Researcher: The target is a bacterial DUF6883 domain-containing protein: MKLPNPNLTVIDESKLTGYCLNMSHSDGRNKARVFQAALGLTQDNAEELRAALLQAVEAYEAIPAKRNRYGQKYVIDFPLERSLQVAIVHSVWIVRDDETFPRLVTCYVL

The starting nanobody, numbered sequentially along its chain, is: QVQLQESGGGLVQAGGSLRLSCTTSGFTGRITADSWFRQAPGEEREFVGAIFSRGGNTMYADSVKGRFTISRDNAKNTFYLQMNSLKTEDTAVYYCARYARSSSGSTYTVWGQGTQVTVSS

Structure prediction before any mutation:
């Protein structure tokens, strides 16, 4: 199945630049390190990752995951090729019970 | 130490088929993907397709979807590219690559030396 309302998807840019791609973040730096090593993606390329995530939401199946107190979660694992590197990006999305559109929770390279 | 070696390249008529093999040896670590790339004269190396260890999922470039299939035989330490309905624009040197993680969690890529595929009209 696809995410509900994939064309209305929300990605908070600070999730990418401030966490997933932030080498200085105490909790996120391992994700950021792997993004750099596996795909050459850094904070300077956050726009590329954002575009890839938006394309993936439209192109790939979403797998329902465990709900939390805010809503229904979904996983999209999608392939990304960049600079002769190939990896799977694991992305977690939520549709909050009081909303109708997906929000990015996190992403990282598998 | 770690080696990938392509085989099965050659000359084939348009519309024909060819199967490439990539034999791996000396590998240690956790495989994340096995892939094929190609490079035509005067062009940059381009992605052809990949098979991922998790779930066995595959990914293909749009130019080869429906014509090319990647498979893996772990018992023979080999993965394959089956190429059907070949076109002259498929002429290139084909490279295999393996994507893996070391025991320390570092990612790395190993490349083969390449095998020539020539599709004649």
């Amino acid at each position: 199945m696809k995410l509900p309302n994939p064309n209305l998807t929300v990605i908070d840019e600070s999730k990418l630049t401030g966490y997933c791609l932030n080498m200085s973040h105490s909790d996120g730096r391992n994700k950021a390190r792997v993004f750099q090593a596996a795909l050459g993606l850094t904070q300077d390329n956050a726009e590329e990752l954002r575009a890839a995530l938006l394309q993936a939401v439209e192109a790939y199946e979403a797998i329902p995951a465990k709900r939390n107190r805010y809503g229904q979660k979904y996983v999209i694992d999608f392939p990304l090729e960049r600079s002769l590197q190939v990896a799977i990006v694991h992305s977690v999305w939520i549709v909050r019970d009081d909303e109708t559109f997906p929000r990015l929770v996190t992403c990282y390279v598998l | 130490q770690v080696q990938l070696q392509e085989s099965g390249g050659g000359l084939v008529q348009a519309g024909g088929s060819l199967r490439l093999s990539c034999t791996t040896s000396g590998f240690t670590g956790r495989i994340t993907a096995d892939s094929w790339f190609r490079q035509a004269p005067g062009e940059e190396r381009e992605f052809v397709g990949a098979i991922f260890s998790r779930g066995g999922n595959t990914m293909y470039a749009d130019s080869v979807k429906g014509r090319f299939t990647i498979s893996r035989d772990n018992a023979k330490n080999t993965f394959y590219l089956q190429m059907n309905s070949l076109k002259t624009e498929d002429t290139a040197v084909y490279y295999c690559a393996r994507y893996a993680r070391s025991s320390s969690g570092s990612t790395y890529t190993v490349w083969g030396q390449g095998t020539q595929v020539t599709v004649s009209s």

Modeller: All the structures and binding effects here are computed predictions, not measurements.

Researcher: The first trial combines T32I in CDR1, N57R in CDR2 and T107P in CDR3. Binder Thr32 grazes target Leu110, Asn57 has no steady partner, and Thr107 touches target Ala38 and hydrogen-bonds to the Ala37 backbone. Is this variant going to bind worse?

Modeller: No, it is predicted to bind better, and becomes the parent. Ile32 packs against target Leu110, Pro107 rests on Ala37 and Ala38, and Arg57 meets Ile63 and forms a salt bridge with Asp77. Any of the three could be responsible.

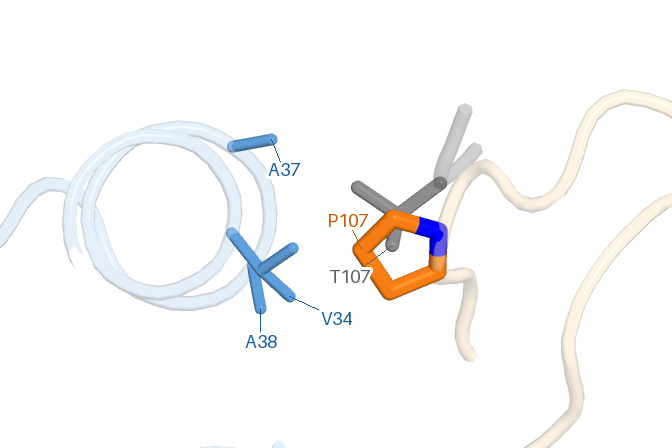
T107P is shown with the old side chain gray, the new one orange, and target Val34, Ala37 and Ala38 blue. Each close-up shows one of several predicted models, with close polar atoms joined by dashes; the text follows the consensus of the predictions, so the two can differ.

Researcher: In CDR3, Arg101 hydrogen-bonds to the backbone of target Val109 and Leu110, while Pro107 lies against the target's helical alanines. Would R101M with P107W disrupt binding?

Modeller: Yes, predicted binding is badly disrupted, and no reliable pose emerges. Lost hydrogen bonds or tryptophan's bulk could be to blame.

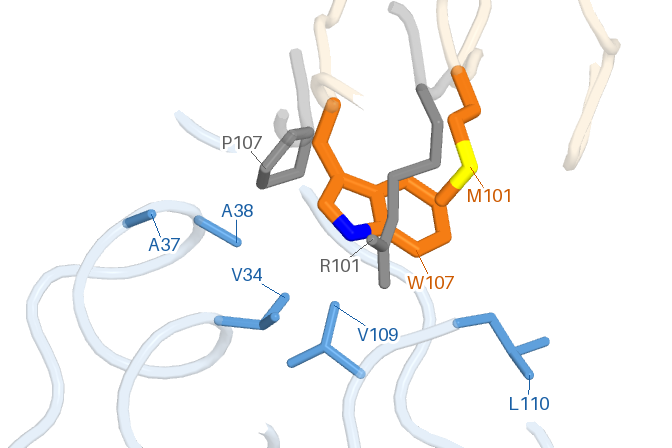
P107W and R101M are laid onto the parent's pose beside target Val34, Ala37, Ala38, Val109 and Leu110.

Researcher: Explain briefly how R101S alone, replacing that same backbone-binding arginine, changes binding.

Modeller: It erodes predicted binding sharply. Ser101 makes no lasting contact, probably because it is too short to reach the end of the target chain.

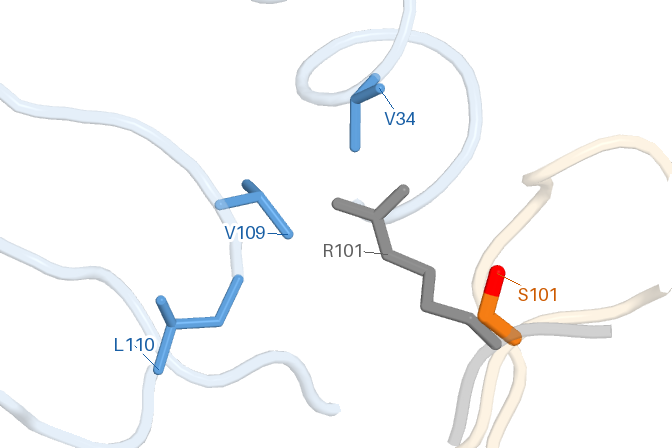
R101S is shown with target Val34, Val109 and Leu110.

Researcher: Met59 in CDR2 lies against target Tyr60 and Pro79. Does M59H sacrifice binding strength?

Modeller: Yes, much of the predicted strength goes. His59 touches and hydrogen-bonds to Tyr60 but loses Pro79. A flexible, nonpolar chain seems to suit this patch better than a polar ring.

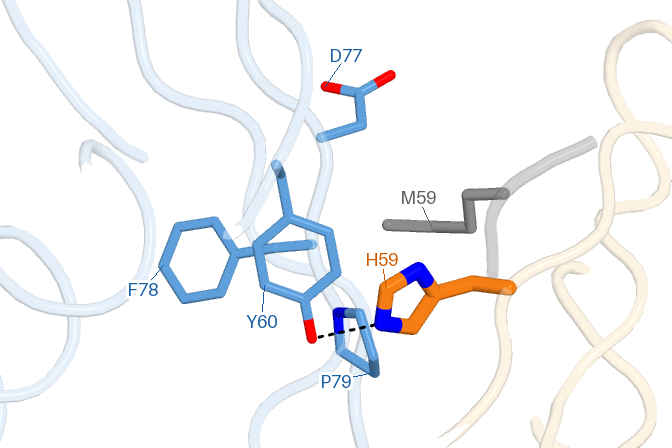
M59H is shown with target Tyr60, Asp77, Phe78 and Pro79.

Researcher: Phe52 in CDR2 contacts target Asp77 and Ile88. Is the F52P variant going to bind worse?

Modeller: No, about equally in the prediction, and the parent stays. Pro52 has no steady contact and two salt bridges disappear, including binder Arg57's to Asp77. New packing by binder Phe37 and Met59 may compensate.

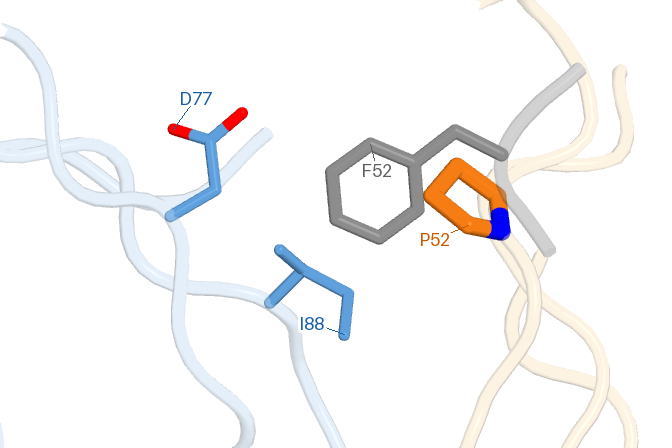
F52P is shown with target Asp77 and Ile88.

Researcher: The parent's Arg57 touches target Ile63 and pairs with Asp77. Would R57Y disrupt binding?

Modeller: Yes, modelled binding is severely disrupted. Tyr57 keeps Ile63 but cannot form the salt bridge. Positive charge probably suits this acidic area, though the bridge alone is an incomplete explanation, since F52P loses it without harm.

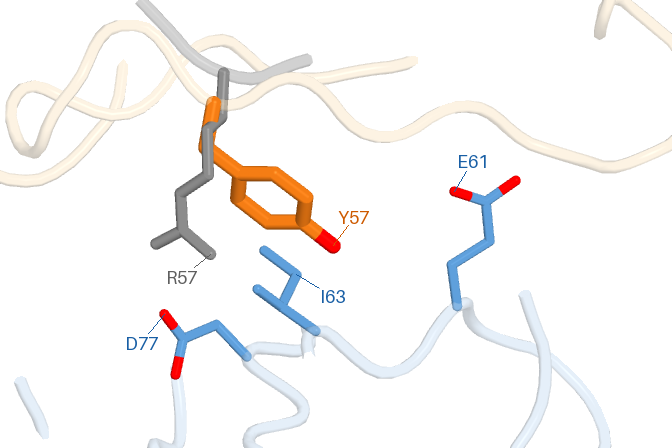
R57Y is shown with target Glu61, Ile63 and Asp77.

Researcher: Explain how R57K with R101F changes binding. These arginines hold target Asp77 and the backbone of Val109 and Leu110, respectively.

Modeller: The pair erodes predicted binding. Lys57 keeps the salt bridge but leaves target Ile63, and Phe101 only brushes Leu110. The missing backbone bonds are a likely cause, though lysine may contribute.

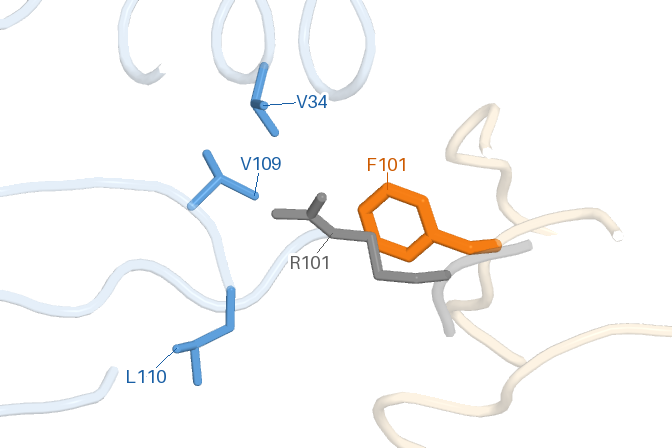
R101F is shown with target Val34, Val109 and Leu110.

Researcher: Next come Y99F, R101F and T109Q, all in CDR3. Tyr99 packs against target Ala87 and Ile88 and, like Arg101, bonds to the Leu110 backbone. Binder Thr109 bonds to the backbone of target Val86. Does this set sacrifice strength?

Modeller: Yes, predicted strength falls steeply, with no trustworthy pose. Neither phenylalanine side chain can donate a hydrogen bond, which plausibly loosens the loop's hold.

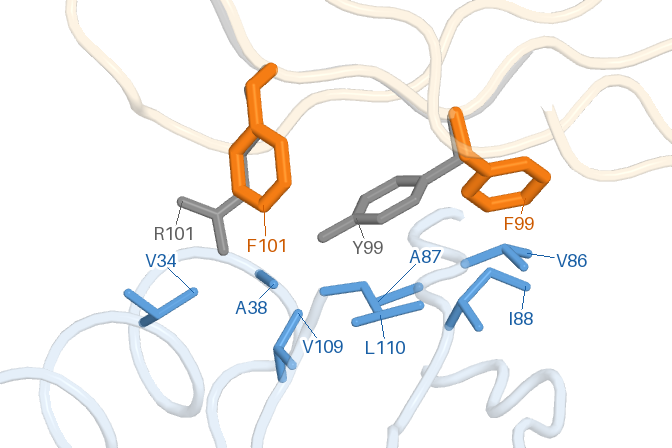
Y99F and R101F are laid onto the parent's pose near target Val86, Ala87, Ile88, Val109 and Leu110.

Researcher: Binder Ile32 and Tyr99 both contact target Leu110, and Pro107 sits on the target helix. Is a variant with I32R, Y99W and P107E going to bind worse?

Modeller: Yes, far worse by prediction, and its placement is uncertain. Putting two charges against nonpolar surfaces may be costly, as may the larger ring.

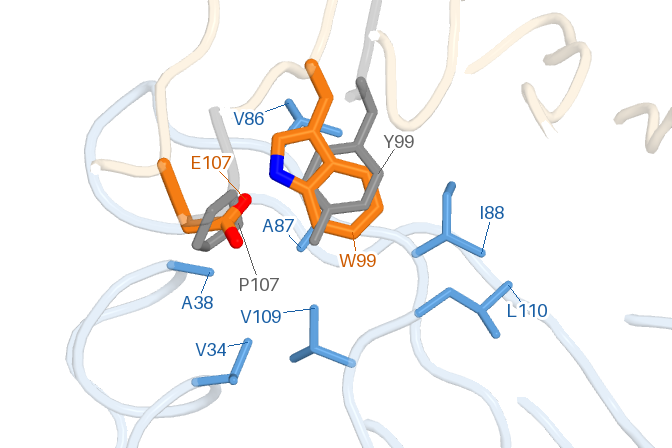
Y99W and P107E are shown near target Val34, Ala38, Ala87, Ile88 and Leu110.

Researcher: Would I32L with M59Y disrupt binding? Ile32 covers target Leu110, and Met59 spans target Tyr60 and Pro79.

Modeller: Yes, binding is expected to suffer greatly. There is no dependable pose, so contacts cannot explain it, although M59H also suggests that a ring fits poorly at 59.

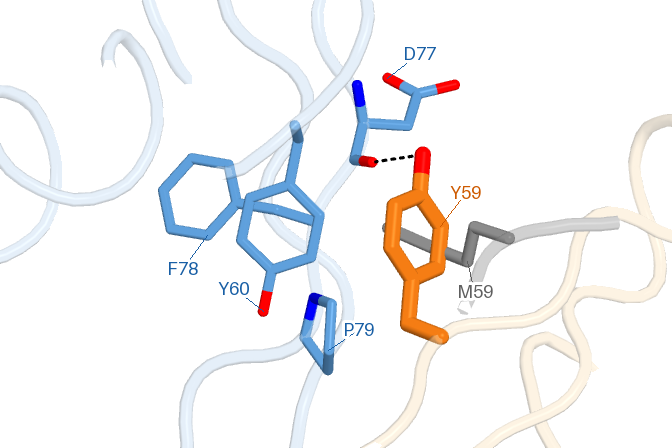
M59Y is shown with target Tyr60, Asp77, Phe78 and Pro79.

Researcher: Ala33 in CDR1 touches target Ile88. Explain how A33L changes binding.

Modeller: It boosts predicted binding, and this variant becomes the parent. Leu33 still meets Ile88, binder Tyr99 gains a bond to that residue's backbone, and Pro107 trades target Ala37 for Val34 and Val109. Some other packing is lost, but leucine probably fills the space beside this nonpolar strand better.

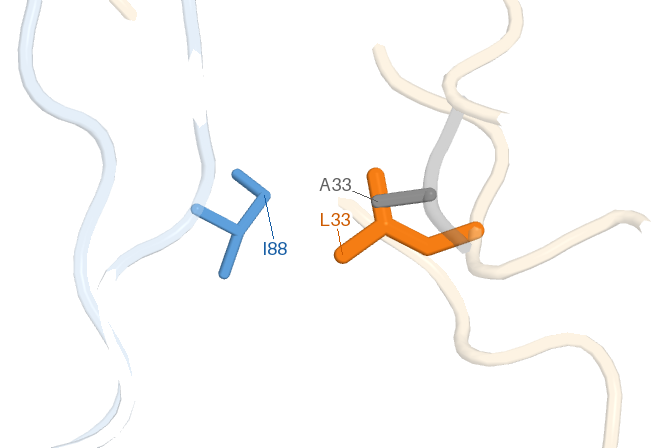
A33L is shown with target Ile88.

Researcher: Now Leu33 touches target Ile88, while binder Arg101 and Thr109 bond to the target backbone. Does combining L33V, R101Y and T109F sacrifice strength?

Modeller: Yes, the computed loss is large. Val33 loses contact, while Tyr101 and Phe109 lean on target Leu110 and Val86 without the hydrogen bonds. Each loss could contribute.

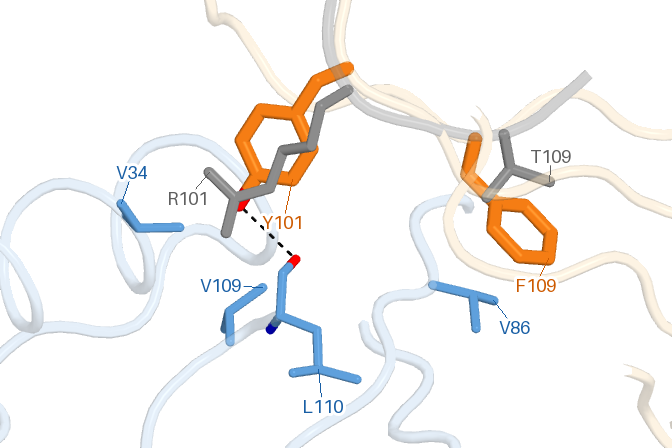
R101Y and T109F are shown with target Val34, Val86, Val109 and Leu110.

Researcher: Arg101 holds the target's chain end, whereas Tyr108, also in CDR3, has no stable contact. Is the variant with R101L and Y108R going to bind worse?

Modeller: Yes, it is predicted to be much worse, without a credible pose. Leucine cannot replace arginine's hydrogen bonds, which may be reason enough. The effect of Y108R itself is unknown.

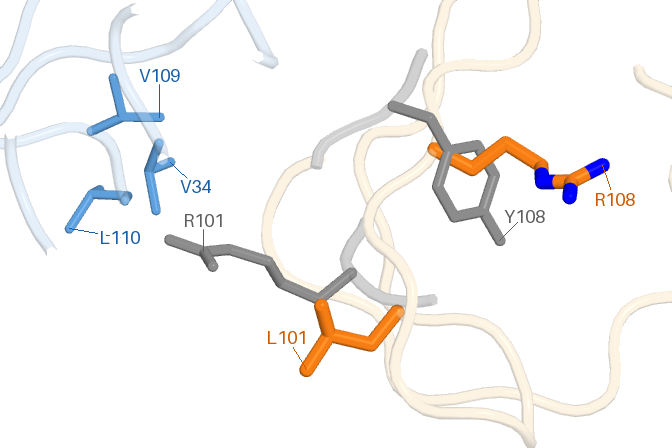
R101L and Y108R are laid onto the parent's pose beside target Val34, Val109 and Leu110.

Researcher: Would I32V, Y99F and R101K disrupt binding? All three parent residues contact target Leu110, with Tyr99 and Arg101 bonding to its backbone.

Modeller: Yes, predicted binding weakens. Val32 and Lys101 touch Leu110, and Phe99 lies along target Val86 to Ile88, but the backbone bonds from 99 and 101 vanish. Keeping a ring and a charge is apparently insufficient.

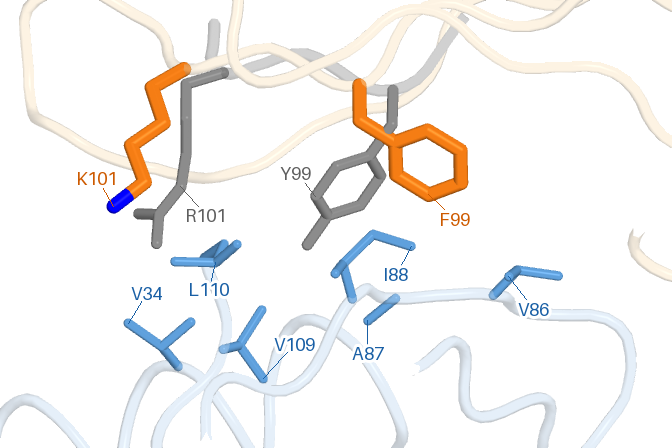
Y99F and R101K are shown near target Val86, Ala87, Ile88, Val109 and Leu110.

Researcher: Explain how R57S, Y99H and R101K change binding, given that Arg57 pairs with target Asp77 and the other two positions bond to the backbone around target Leu110.

Modeller: They erode modelled binding heavily, leaving no convincing pose. Disturbing polar contacts in two loops at once is a plausible cause.

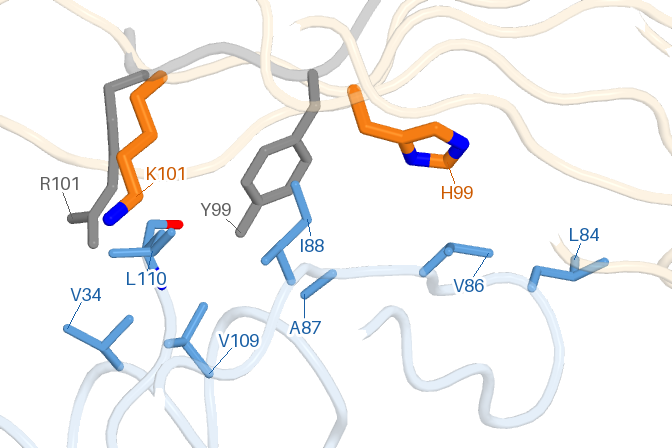
Y99H and R101K are shown near target Val86, Ala87, Ile88, Val109 and Leu110.

Researcher: Tyr99 bonds to the backbone of target Ile88 and Leu110, and Pro107 touches target Val34, Ala38 and Val109. Does Y99F with P107Y sacrifice strength?

Modeller: Yes, a great deal in the prediction. Phe99 keeps some strand packing but neither bond. Tyr107 contacts the helix, while binder Ile32 leaves Leu110 and Arg101 loses its bond to Val109. The missing hydroxyl, the bulk at 107 or both may unsettle the interface.

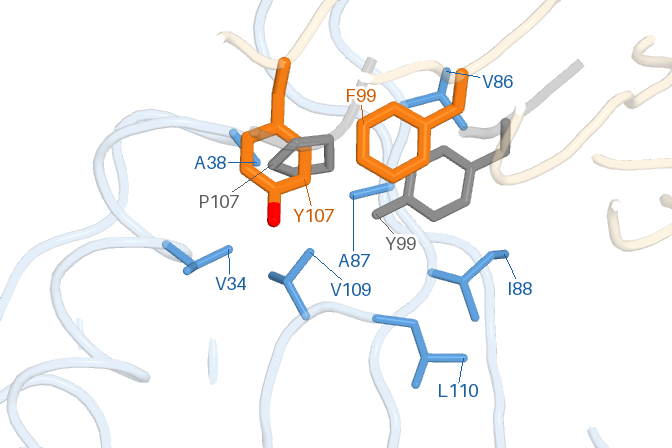
Y99F and P107Y are shown near target Val34, Ala38, Val86, Ile88, Val109 and Leu110.

Researcher: Binder Ile32, Leu33 and Met59 touch target Leu110, Ile88 and Tyr60, respectively. Is a variant with I32F, L33I and M59D going to bind worse?

Modeller: Yes, far worse as computed, and it cannot be placed reliably. Aspartate near target Asp77 may be repelled, and the reshaped CDR1 side chains may fit poorly.

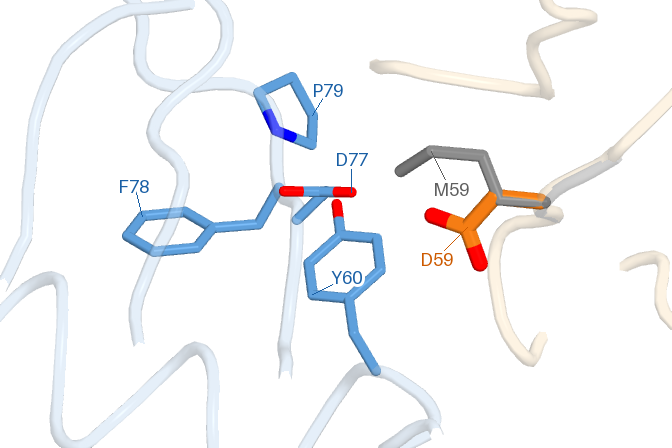
M59D is laid onto the parent's pose beside target Tyr60, Asp77, Phe78 and Pro79.

Researcher: Phe52 now touches target Asp77 and Leu110, and binder Thr109 bonds to the backbone of target Val86. Would F52V with T109S disrupt binding?

Modeller: No, the pair enhances predicted binding and is carried forward. Ser109 keeps the bond and also packs against Val86, while Val52 just skims target Ile88. Binder Leu33 reaches Pro79 and Arg57 bonds to the backbone of target Glu61, although three salt bridges elsewhere go. Smaller side chains may let the surfaces settle together, but neither substitution can be credited alone.

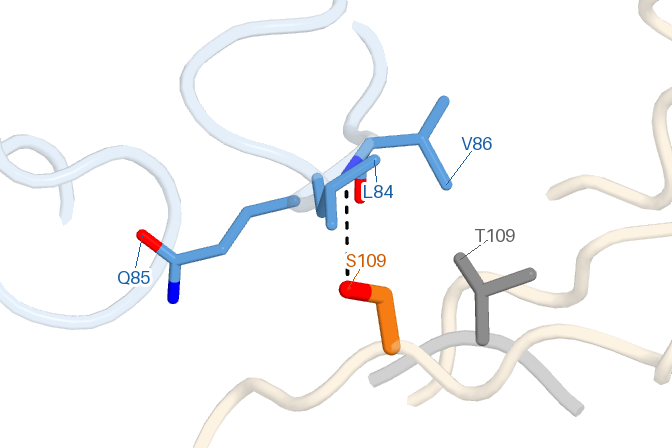
T109S is shown with target Leu84, Gln85 and Val86.

Researcher: Explain how S109V, replacing that serine bonded to target Val86, changes binding.

Modeller: It erodes predicted binding severely. The pose shifts, binder Val109 lands on target Tyr60, and Tyr99 loses its packing against Val86 and Ile88. Valine resembles threonine in size, so the missing hydroxyl is the likely cause.

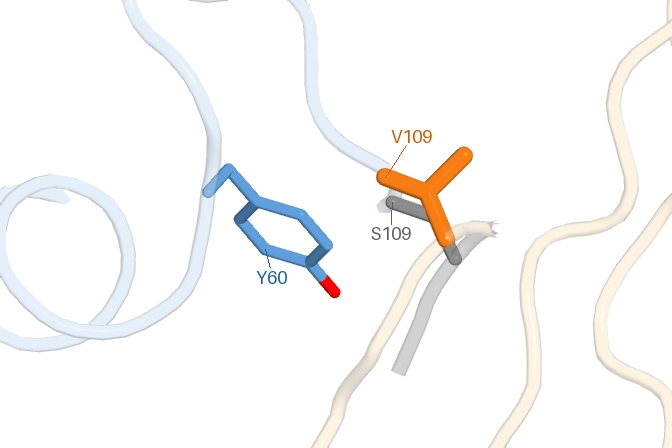
S109V is shown by target Tyr60, with the parent laid onto the variant's pose.

Researcher: Which design is best overall?

Modeller: The one carrying T32I, A33L, F52V, N57R, T107P and T109S. It has a confidently modelled interface and is predicted to bind far better than the start: QVQLQESGGGLVQAGGSLRLSCTTSGFTGRIILDSWFRQAPGEEREFVGAIVSRGGRTMYADSVKGRFTISRDNAKNTFYLQMNSLKTEDTAVYYCARYARSSSGSPYSVWGQGTQVTVSS

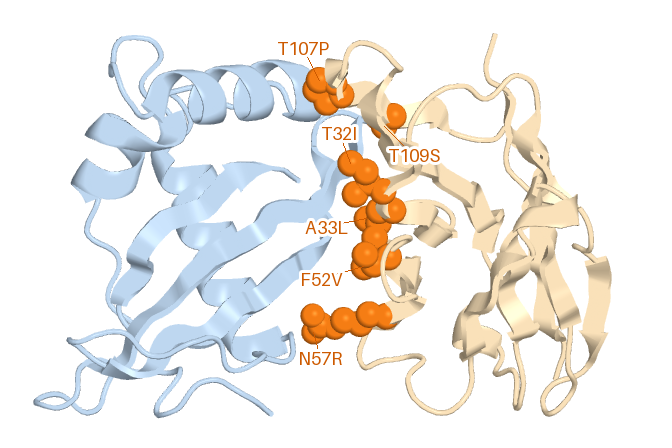
The whole final complex shows the target in pale blue, the binder in pale orange and side chains that differ from the start as orange spheres.

Researcher: What does this target want from a binder?

Modeller: The predictions favor CDR3 side chains that hydrogen-bond to the target's backbone: Tyr99 to Leu110, Arg101 to Val109 and Leu110, and serine or threonine at binder position 109 to Val86.

Around these, they favor nonpolar packing: binder Leu33 on target Pro79 and Ile88, Met59 on Tyr60 and Pro79, and Pro107 on Ala37 and Ala38. Arginine suits position 57, near target Glu61 and Asp77, while position 52 needs no ring. The framework's Phe37, Phe47 and Trp111 also pack against the target, though no trial varies them.

The predictions argue against replacing Arg101, removing the hydroxyl at 109, or putting tyrosine at 57 or histidine at 59. They also disfavor losing the Tyr99 hydroxyl and adding bulk or charge at 32 or 107, but that evidence comes only from combined substitutions.